# Editing a nanobody against an RNA-binding protein

The target is an RNA-binding protein, or possibly one domain of it: MTERVLQVAVEQQYFHAMLSGEKTEEYREANQYWTRRLDGREFDKVVITLGYPSKTDMKRRLEMPFTGISRKTIRHPHFGEKDLEVFAINIAPREQWTHDPALTHKKA

The starting nanobody is: DVQLVESGGGLVQPGGSLRLSCAASGDTSGIYYMGWYRQAPGKQRELVATILSRTSTRYADSVKGRFTISRDNAKNTVYLQMNSLRPEDTAVYYCNAETYLSDVELDRYWGQGTLVTVSS

Predicted complex (target, then binder):
């Protein structure tokens, strides 16, 4: 059985906003780097990491079904009035997650 | 493409031992990472042990000191030696391998699983 996985790292504020349900999309600038990686691509799963944790640190990982990427234009709140084109990676509702760090067991 | 086949599961009493095997076949040259996961009924799949680049191993806290992961590169086979088994170790055990396609994309391979039941 094979899964194609999109794995992206985020900073603490965005990781916690996903846990709370406040953040339902993760943005990447639609530059050449991200266009090559995301544009027109389909995946089976999305994994969100808090920074770059070791493979055994399951408390710093979210895993969910891939439910889409869209293109959007957003206004950057801290750098003035310029519009920014982004890829918006959908963050699935928490009830659909296949790994939830709050449910990580201390003992099997 | 990579195929993984687990074996070695079964019924064992508490305190007993089992050795799981995972044979990898197909295009195995790109595999950097292999590991064992397990899933008990009604629970999410959890990481048990990983082996990276032949000698680097890591373990979940719940199995440290009891389980040992090892690799025989000549046979493309990864093993999980499970000692001092407890009822909470009961689960389907899955072998896993990963290959990176880029810094944000990977293929994840799973075996079909092998059932371990620890019960008196």
């Amino acid at each position: 059985m094979t899964e194609r996985v999109l794995q992206v790292a985020v900073e603490q504020q965005y990781f916690h906003a996903m846990l709370s349900g406040e953040k339902t999309e993760e943005y990447r600038e639609a530059n050449q780097y991200w266009t090559r990686r995301l544009d027109g691509r389909e995946f089976d799963k999305v994994v969100i990491t808090l920074g770059y944790p070791s493979k055994t640190d399951m408390k710093r990982r979210l895993e969910m079904p891939f439910t889409g990427i869209s293109r959007k234009t957003i206004r950057h709140p801290h750098f003035g009035e310029k519009d920014l084109e982004v890829f918006a990676i959908n963050i699935a509702p928490r009830e659909q997650w296949t790994h939830d760090p709050a449910l990580t067991h201390k003992k099997a | 493409d990579v195929q993984l086949v687990e074996s070695g599961g079964g019924l064992v009493q508490p305190g007993g031992s089992l050795r799981l095997s995972c044979a990898a076949s197909g295009d195995t040259s790109g595999i950097y990472y292999m590991g064992w996961y397990r899933q008990a009924p009604g629970k999410q799949r959890e990481l048990v042990a990983t082996i990276l680049s032949r000698t680097s191993t890591r373990y979940a806290d719940s199995v440290k000191g009891r389980f040992t992961i090892s690799r025989d590169n000549a046979k493309n086979t990864v093993y999980l030696q499970m000692n001092s088994l407890r009822p909470e170790d009961t689960a389907v055990y899955y072998c896993n391998a990963e290959t990176y396609l880029s810094d944000v994309e990977l293929d994840r391979y799973w075996g079909q699983g092998t059932l371990v039941t620890v019960s008196s």

Residues are numbered sequentially along each chain, not by an antibody scheme. Nothing here is measured in a lab: every structure and outcome is a computed prediction.

The binder's CDR3 runs alongside the target's first strand, with Val104, Leu106, Arg108 and framework Trp110 pairing backbone to backbone with target Gln7, Val5, Glu3 and Met1. Binder Asp103, Glu105 and Asp107 face the target's arginines. Elsewhere, binder Tyr33, Leu47, Thr50, Arg58 and Glu98 meet the target's Lys55 loop, and binder Gln44 reaches target His99.

This design is the first baseline. Each trial edits the baseline, the best design so far, and only a predicted improvement is carried forward.

## CDR3 and the target's helical face

Trial 1. Versus the baseline, Y32D+L52G+D103E is predicted to bind far worse. Binder Asp103 had hydrogen-bonded to target Tyr33 and formed a salt bridge with Arg37, while binder Tyr32 and Leu52 had no lasting contact. The variant has no reliable pose, so the cause cannot be traced.

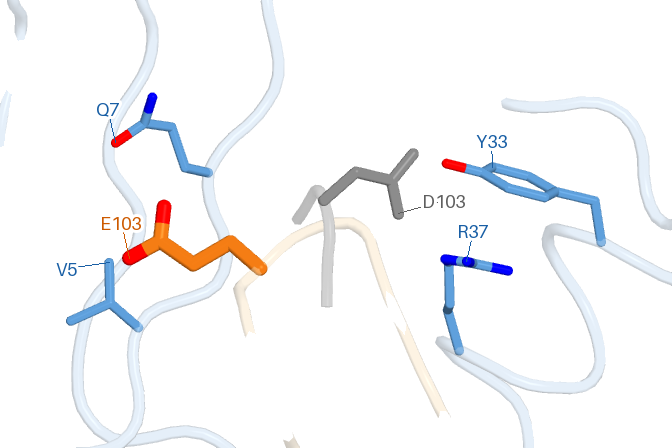
D103E near target Tyr33 and Arg37, with the old side chain gray, the new one orange and target residues blue. Throughout, dashed lines are the polar contacts of just the one model drawn; the text counts only contacts that most of the models share.

Trial 2. The interaction made by the R58K+E98D+V104I+L106V variant is predicted to lose a great deal of strength. These conservative edits alter the binder side chains that met target Thr56, Lys55, the Leu6/Trp34 pocket and Val5, respectively. No dependable pose remains to show which change matters.

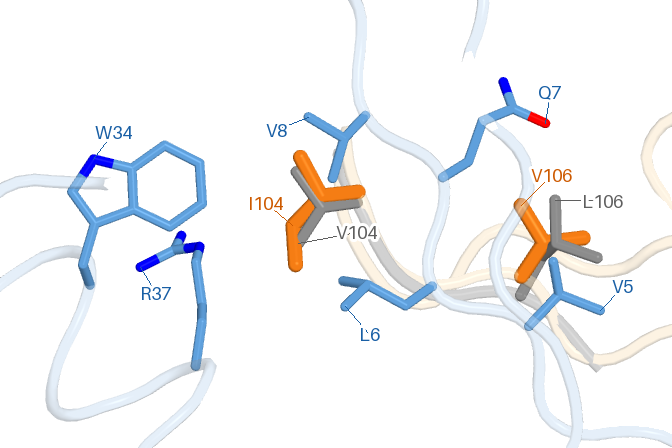
V104I+L106V beside target Val5, Leu6, Trp34 and Arg37.

Trial 3. Predicted binding after R58E+D103E+D107L is better, and this becomes the baseline. Binder Glu58 rests on target Thr56 as the arginine did. Binder Glu103 gives up the salt bridge to target Arg37, and Leu107 keeps only packing against target Arg4. These losses do not explain the gain, though an acid at binder position 58 may suit the neighborhood of target Lys55.

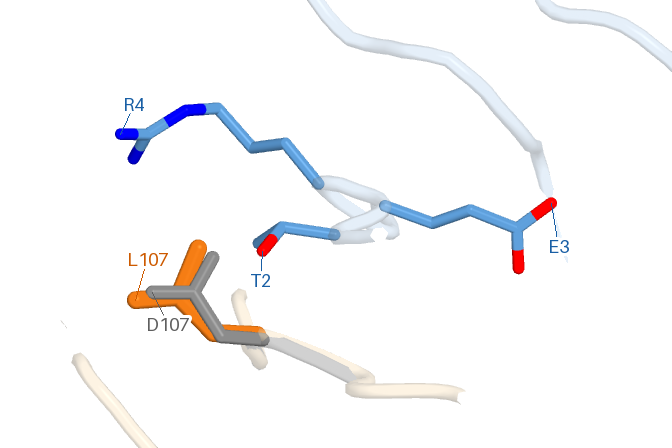
D107L beside target Thr2, Glu3 and Arg4.

Trial 4. Against the baseline, T50S+V104L+Y109M is expected to bind worse. Binder Ser50 only grazes target Lys55, where threonine packed, and Met109 takes over the contact with target Thr2. Binder Leu104 keeps target Trp34 and Arg37 but loses Leu6, suggesting that a longer side chain fits this pocket less well.

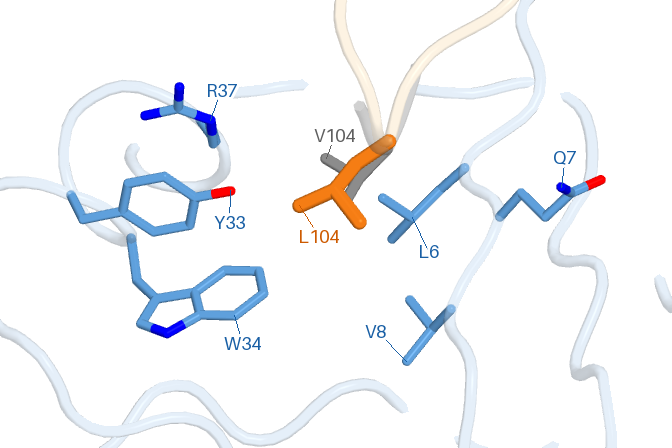
V104L among target Leu6, Gln7, Trp34 and Arg37.

## Along the paired strands

Trial 5. The E103I+E105S+L106Y variant's interaction loses strength in the prediction. Binder Ile103 gains packing on target Arg37, and Tyr106 keeps leucine's contacts with target Val5 and Gln7. Binder Ser105 still touches target Phe43 but cannot form glutamate's salt bridges to Arg4 and Arg41, the likeliest cost.

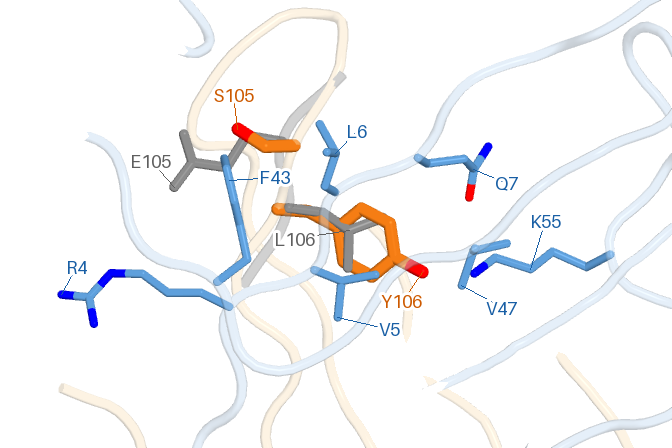
L106Y+E105S beside target Arg4, Val5, Gln7 and Phe43.

Trial 6. Computed binding after G30S+R54D+L106Y+Y109D is better, so all these edits enter the baseline. Binder Asp109 adds a hydrogen bond to target Thr2, which binder Asp1 now also touches. Binder Tyr106 again lies on target Val5 and Gln7, this time with Glu105 intact. Binder positions 30 and 54 make no sustained contact, and no single edit can be credited.

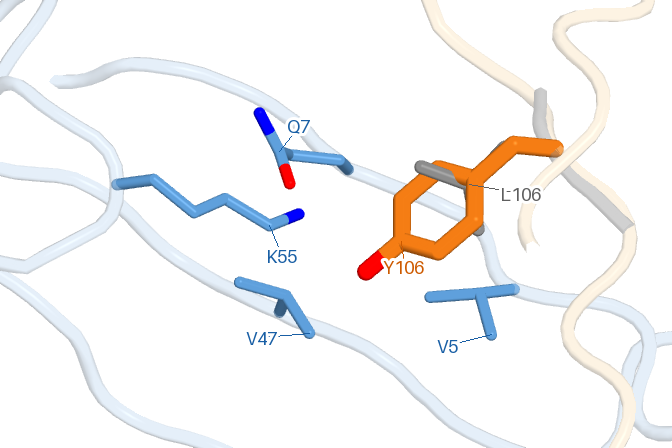
L106Y beside target Val5, Gln7, Val47 and Lys55.

Trial 7. Versus the baseline, Y32D+L52G+D109Y is predicted to bind better, and it becomes the new baseline. The restored binder Tyr109 packs on target Thr2 without the hydrogen bond. Binder Asp32 and Gly52 make no lasting contact, yet Glu58 gains a hydrogen bond to the backbone of target Thr56, and Tyr100 to target Lys55. The binder's loops may be settling differently. Y32D+L52G was also part of trial 1, so its effect appears to depend on the surrounding sequence.

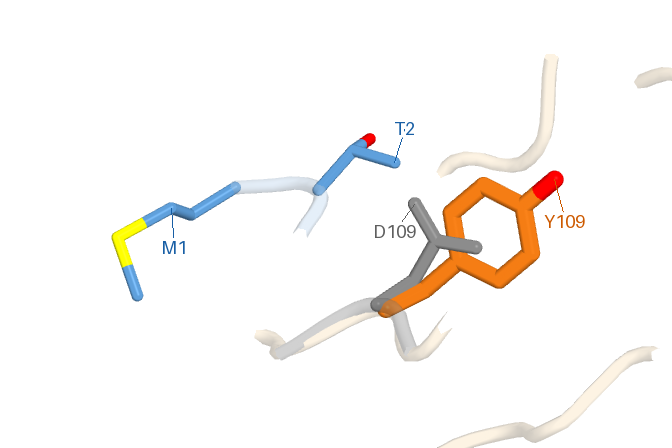
D109Y beside target Met1 and Thr2.

## The Lys55 loop and the strand edge

Trial 8. The interaction of the Y33Q+E58L+Y100Q+Y106M variant is predicted to weaken sharply. Binder Gln33 and Gln100 still reach target Lys55, and Met106 keeps the strand contacts. Binder Leu58 packs on target Met58 but cannot make glutamate's hydrogen bonds to Lys55 and Thr56, a plausible cost. Binder Gln44 also lets go of target His99 and Asp100.

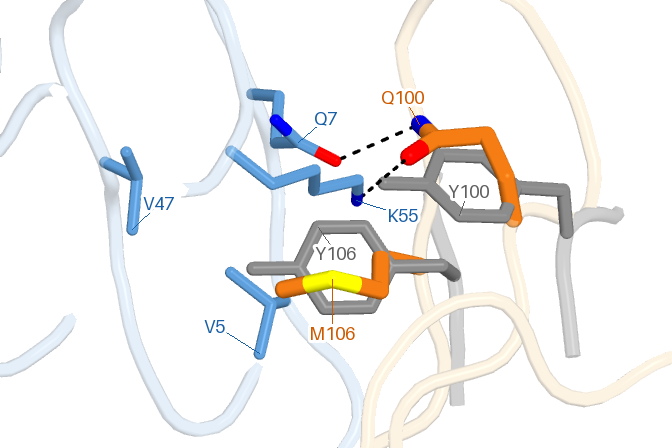
Y106M+Y100Q near target Val5, Gln7 and Lys55.

Trial 9. Modelled binding after E58Y+L107Y+R108L is far worse than the baseline's. Binder Tyr58 likewise trades hydrogen bonds for packing on target Met58, while Tyr107 adds contact with target Thr2. Binder Leu108 keeps the backbone pairing and removes a positive charge near target Lys45, but loses the salt bridges to Glu3 and Glu63. The added packing apparently cannot replace these polar contacts.

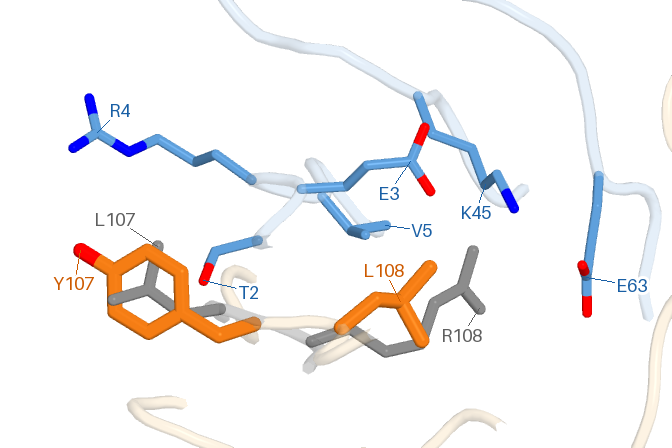
R108L+L107Y beside target Glu3, Arg4, Lys45 and Glu63.

Trial 10. Against the baseline, Y33F+V104P+R108K is expected to bind far worse. Binder Phe33 still packs on target Lys55, and Pro104 retains valine's contacts. Binder Lys108 keeps the salt bridge to target Glu63 but not to Glu3, and binder Gln44 slips off target His99. Proline may also strain the loop, but the contacts only partly explain so large a drop.

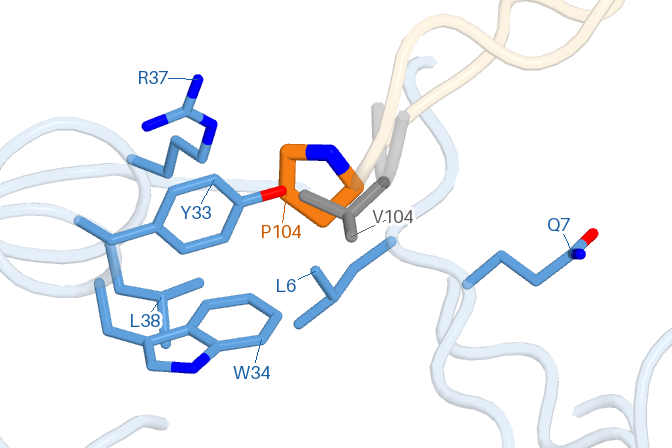
V104P among target Leu6, Gln7, Trp34 and Arg37.

Trial 11. The Y106F+L107I+Y109N variant's interaction keeps about the baseline's predicted strength, so the baseline stays. Binder Phe106 and Ile107 reproduce the packing on target Val5, Gln7 and Arg4, and Asn109 adds a hydrogen bond to target Thr2. The hydroxyl of binder Tyr106 seems dispensable.

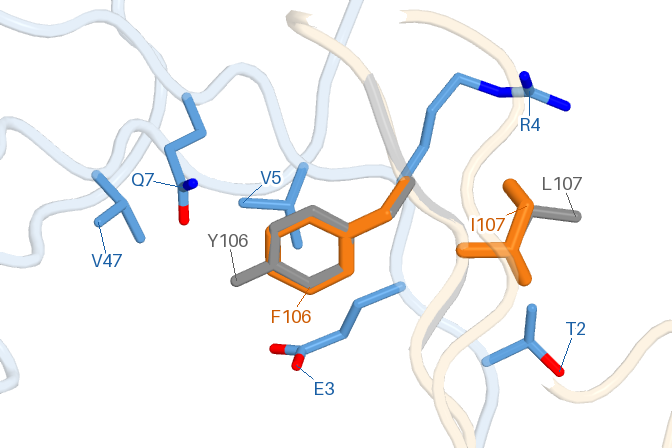
Y106F+L107I along target Arg4, Val5 and Gln7.

## CDR3 and the target's charged residues

Trial 12. Predicted binding after E98I+S102T+E103D is about on par with the baseline's, and the edits are not kept. Binder Ile98 loses the salt bridge to target Lys55, and Thr102 loses a glancing contact with target Arg37. Binder Asp103 regains the salt bridge to that arginine while still hydrogen-bonding to target Tyr33. Gain and loss may cancel, or both may matter little.

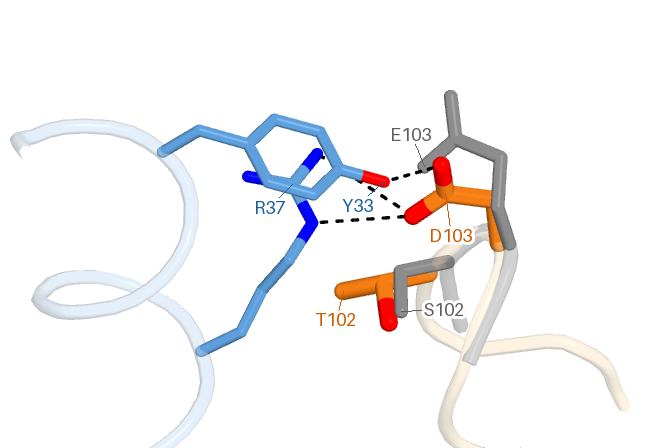
E103D+S102T beside target Tyr33 and Arg37.

Trial 13. Versus the baseline, Y33W+Y59L+E103G+E105Q is predicted to bind worse. Binder Trp33 and Leu59 meet the target much as the tyrosines did, but Gly103 loses the hydrogen bond to target Tyr33. Binder Gln105, though close to glutamate in size, holds only target Phe43 and loses Arg4 and Arg41. With trial 5, this suggests that the charge matters here.

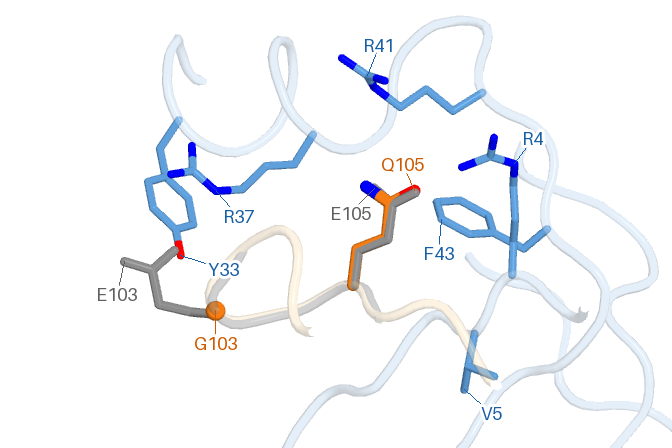
E105Q+E103G near target Arg4, Tyr33, Arg41 and Phe43.

Trial 14. The interaction made by the S102E+V104A+Y106I variant loses predicted strength. Binder Glu102 gains salt bridges to target Arg36 and Arg37. However, the small Ala104 no longer packs on target Leu6 or Arg37, and Ile106 loses its packing on target Val5. The lost hydrophobic contact seems to outweigh the new charge pairing.

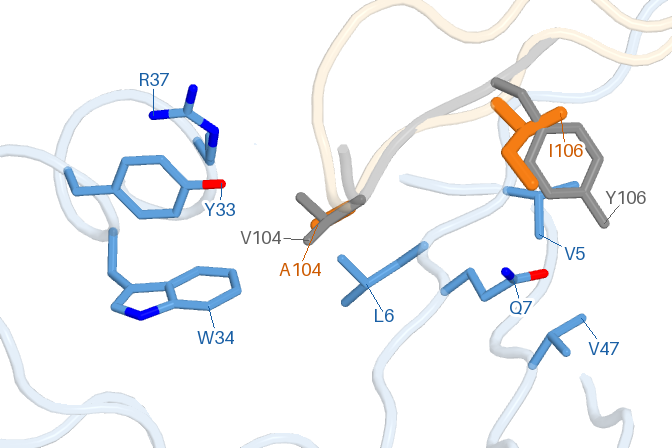
V104A+Y106I beside target Val5, Leu6, Gln7 and Trp34.

Trial 15. Computed binding after E58P+L101M+E105L+R108S is worse than the baseline's. Binder Pro58 touches target Thr56 without hydrogen bonding, and Met101 loses a faint contact with target Arg4. Binder Leu105 keeps only target Phe43, and Ser108 only its backbone pairing with target Glu3. Several polar anchors go at once, so their shares cannot be separated.

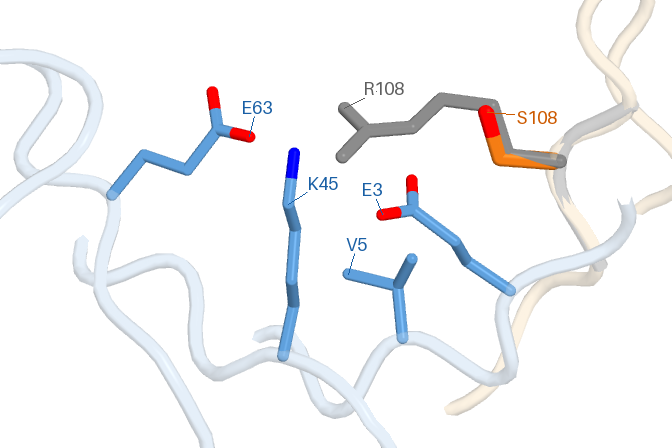
R108S near target Glu3, Val5, Lys45 and Glu63.

Trial 16. Against the baseline, S102Q+Y106D+R108L is expected to bind far worse. No trustworthy pose emerges, so any explanation rests on the old contacts. Binder Ser102 only brushed target Arg37, but Asp106 puts a charge where a ring covered target Val5, and Leu108 cannot form salt bridges with target Glu3 and Glu63.

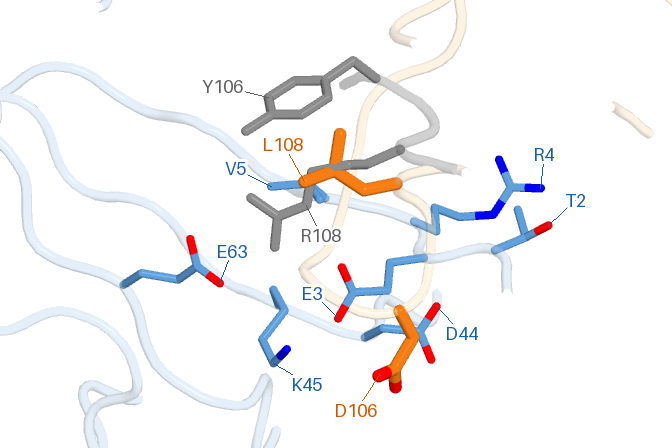
R108L+Y106D, laid onto the baseline's pose, near target Glu3, Val5, Lys45 and Glu63.

## The whole interface

The best design is the one from trial 7: DVQLVESGGGLVQPGGSLRLSCAASGDTSSIDYMGWYRQAPGKQRELVATIGSDTSTEYADSVKGRFTISRDNAKNTVYLQMNSLRPEDTAVYYCNAETYLSEVEYLRYWGQGTLVTVSS

It carries G30S+Y32D+L52G+R54D+R58E+D103E+L106Y+D107L. It is predicted to bind far better than the start, with a confidently modelled interface.

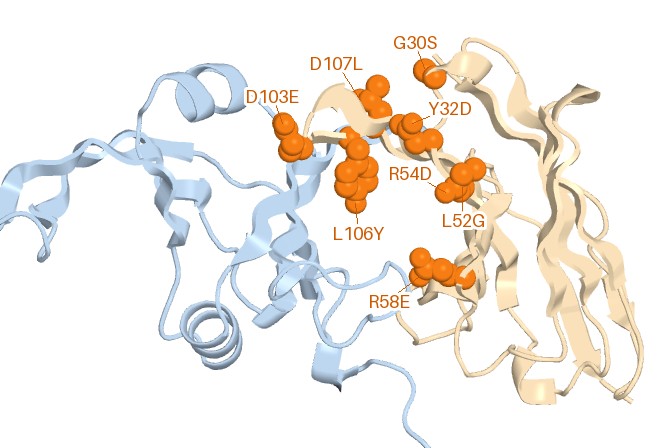
The final complex, with the target pale blue, the binder pale orange and the side chains that differ from the start as orange spheres.

Because every trial combines edits, the preferences at single positions are inferences. The predictions favor a binder strand paired with target Met1 through Gln7, with side chains matched to each patch along it. Binder position 104 suits valine against target Leu6, Trp34 and Arg37. Position 105 suits glutamate for target Arg4 and Arg41, 106 an aromatic ring over target Val5 and Gln7, and 108 arginine for target Glu3 and Glu63.

Away from the strand, they favor binder Glu58 hydrogen-bonding to the target's Lys55 loop, with binder Tyr33, Thr50 and Tyr100 around that lysine and Gln44 against target His99. There is more latitude in the binder at 103 (either acid), 107 (leucine or isoleucine) and 109 (tyrosine or asparagine).

The changes to avoid in the binder are neutralizing Glu58 or Glu105, replacing Val104 or Arg108, and putting a charge at 106. Extra packing or a new salt bridge elsewhere does not make up for those changes in these predictions.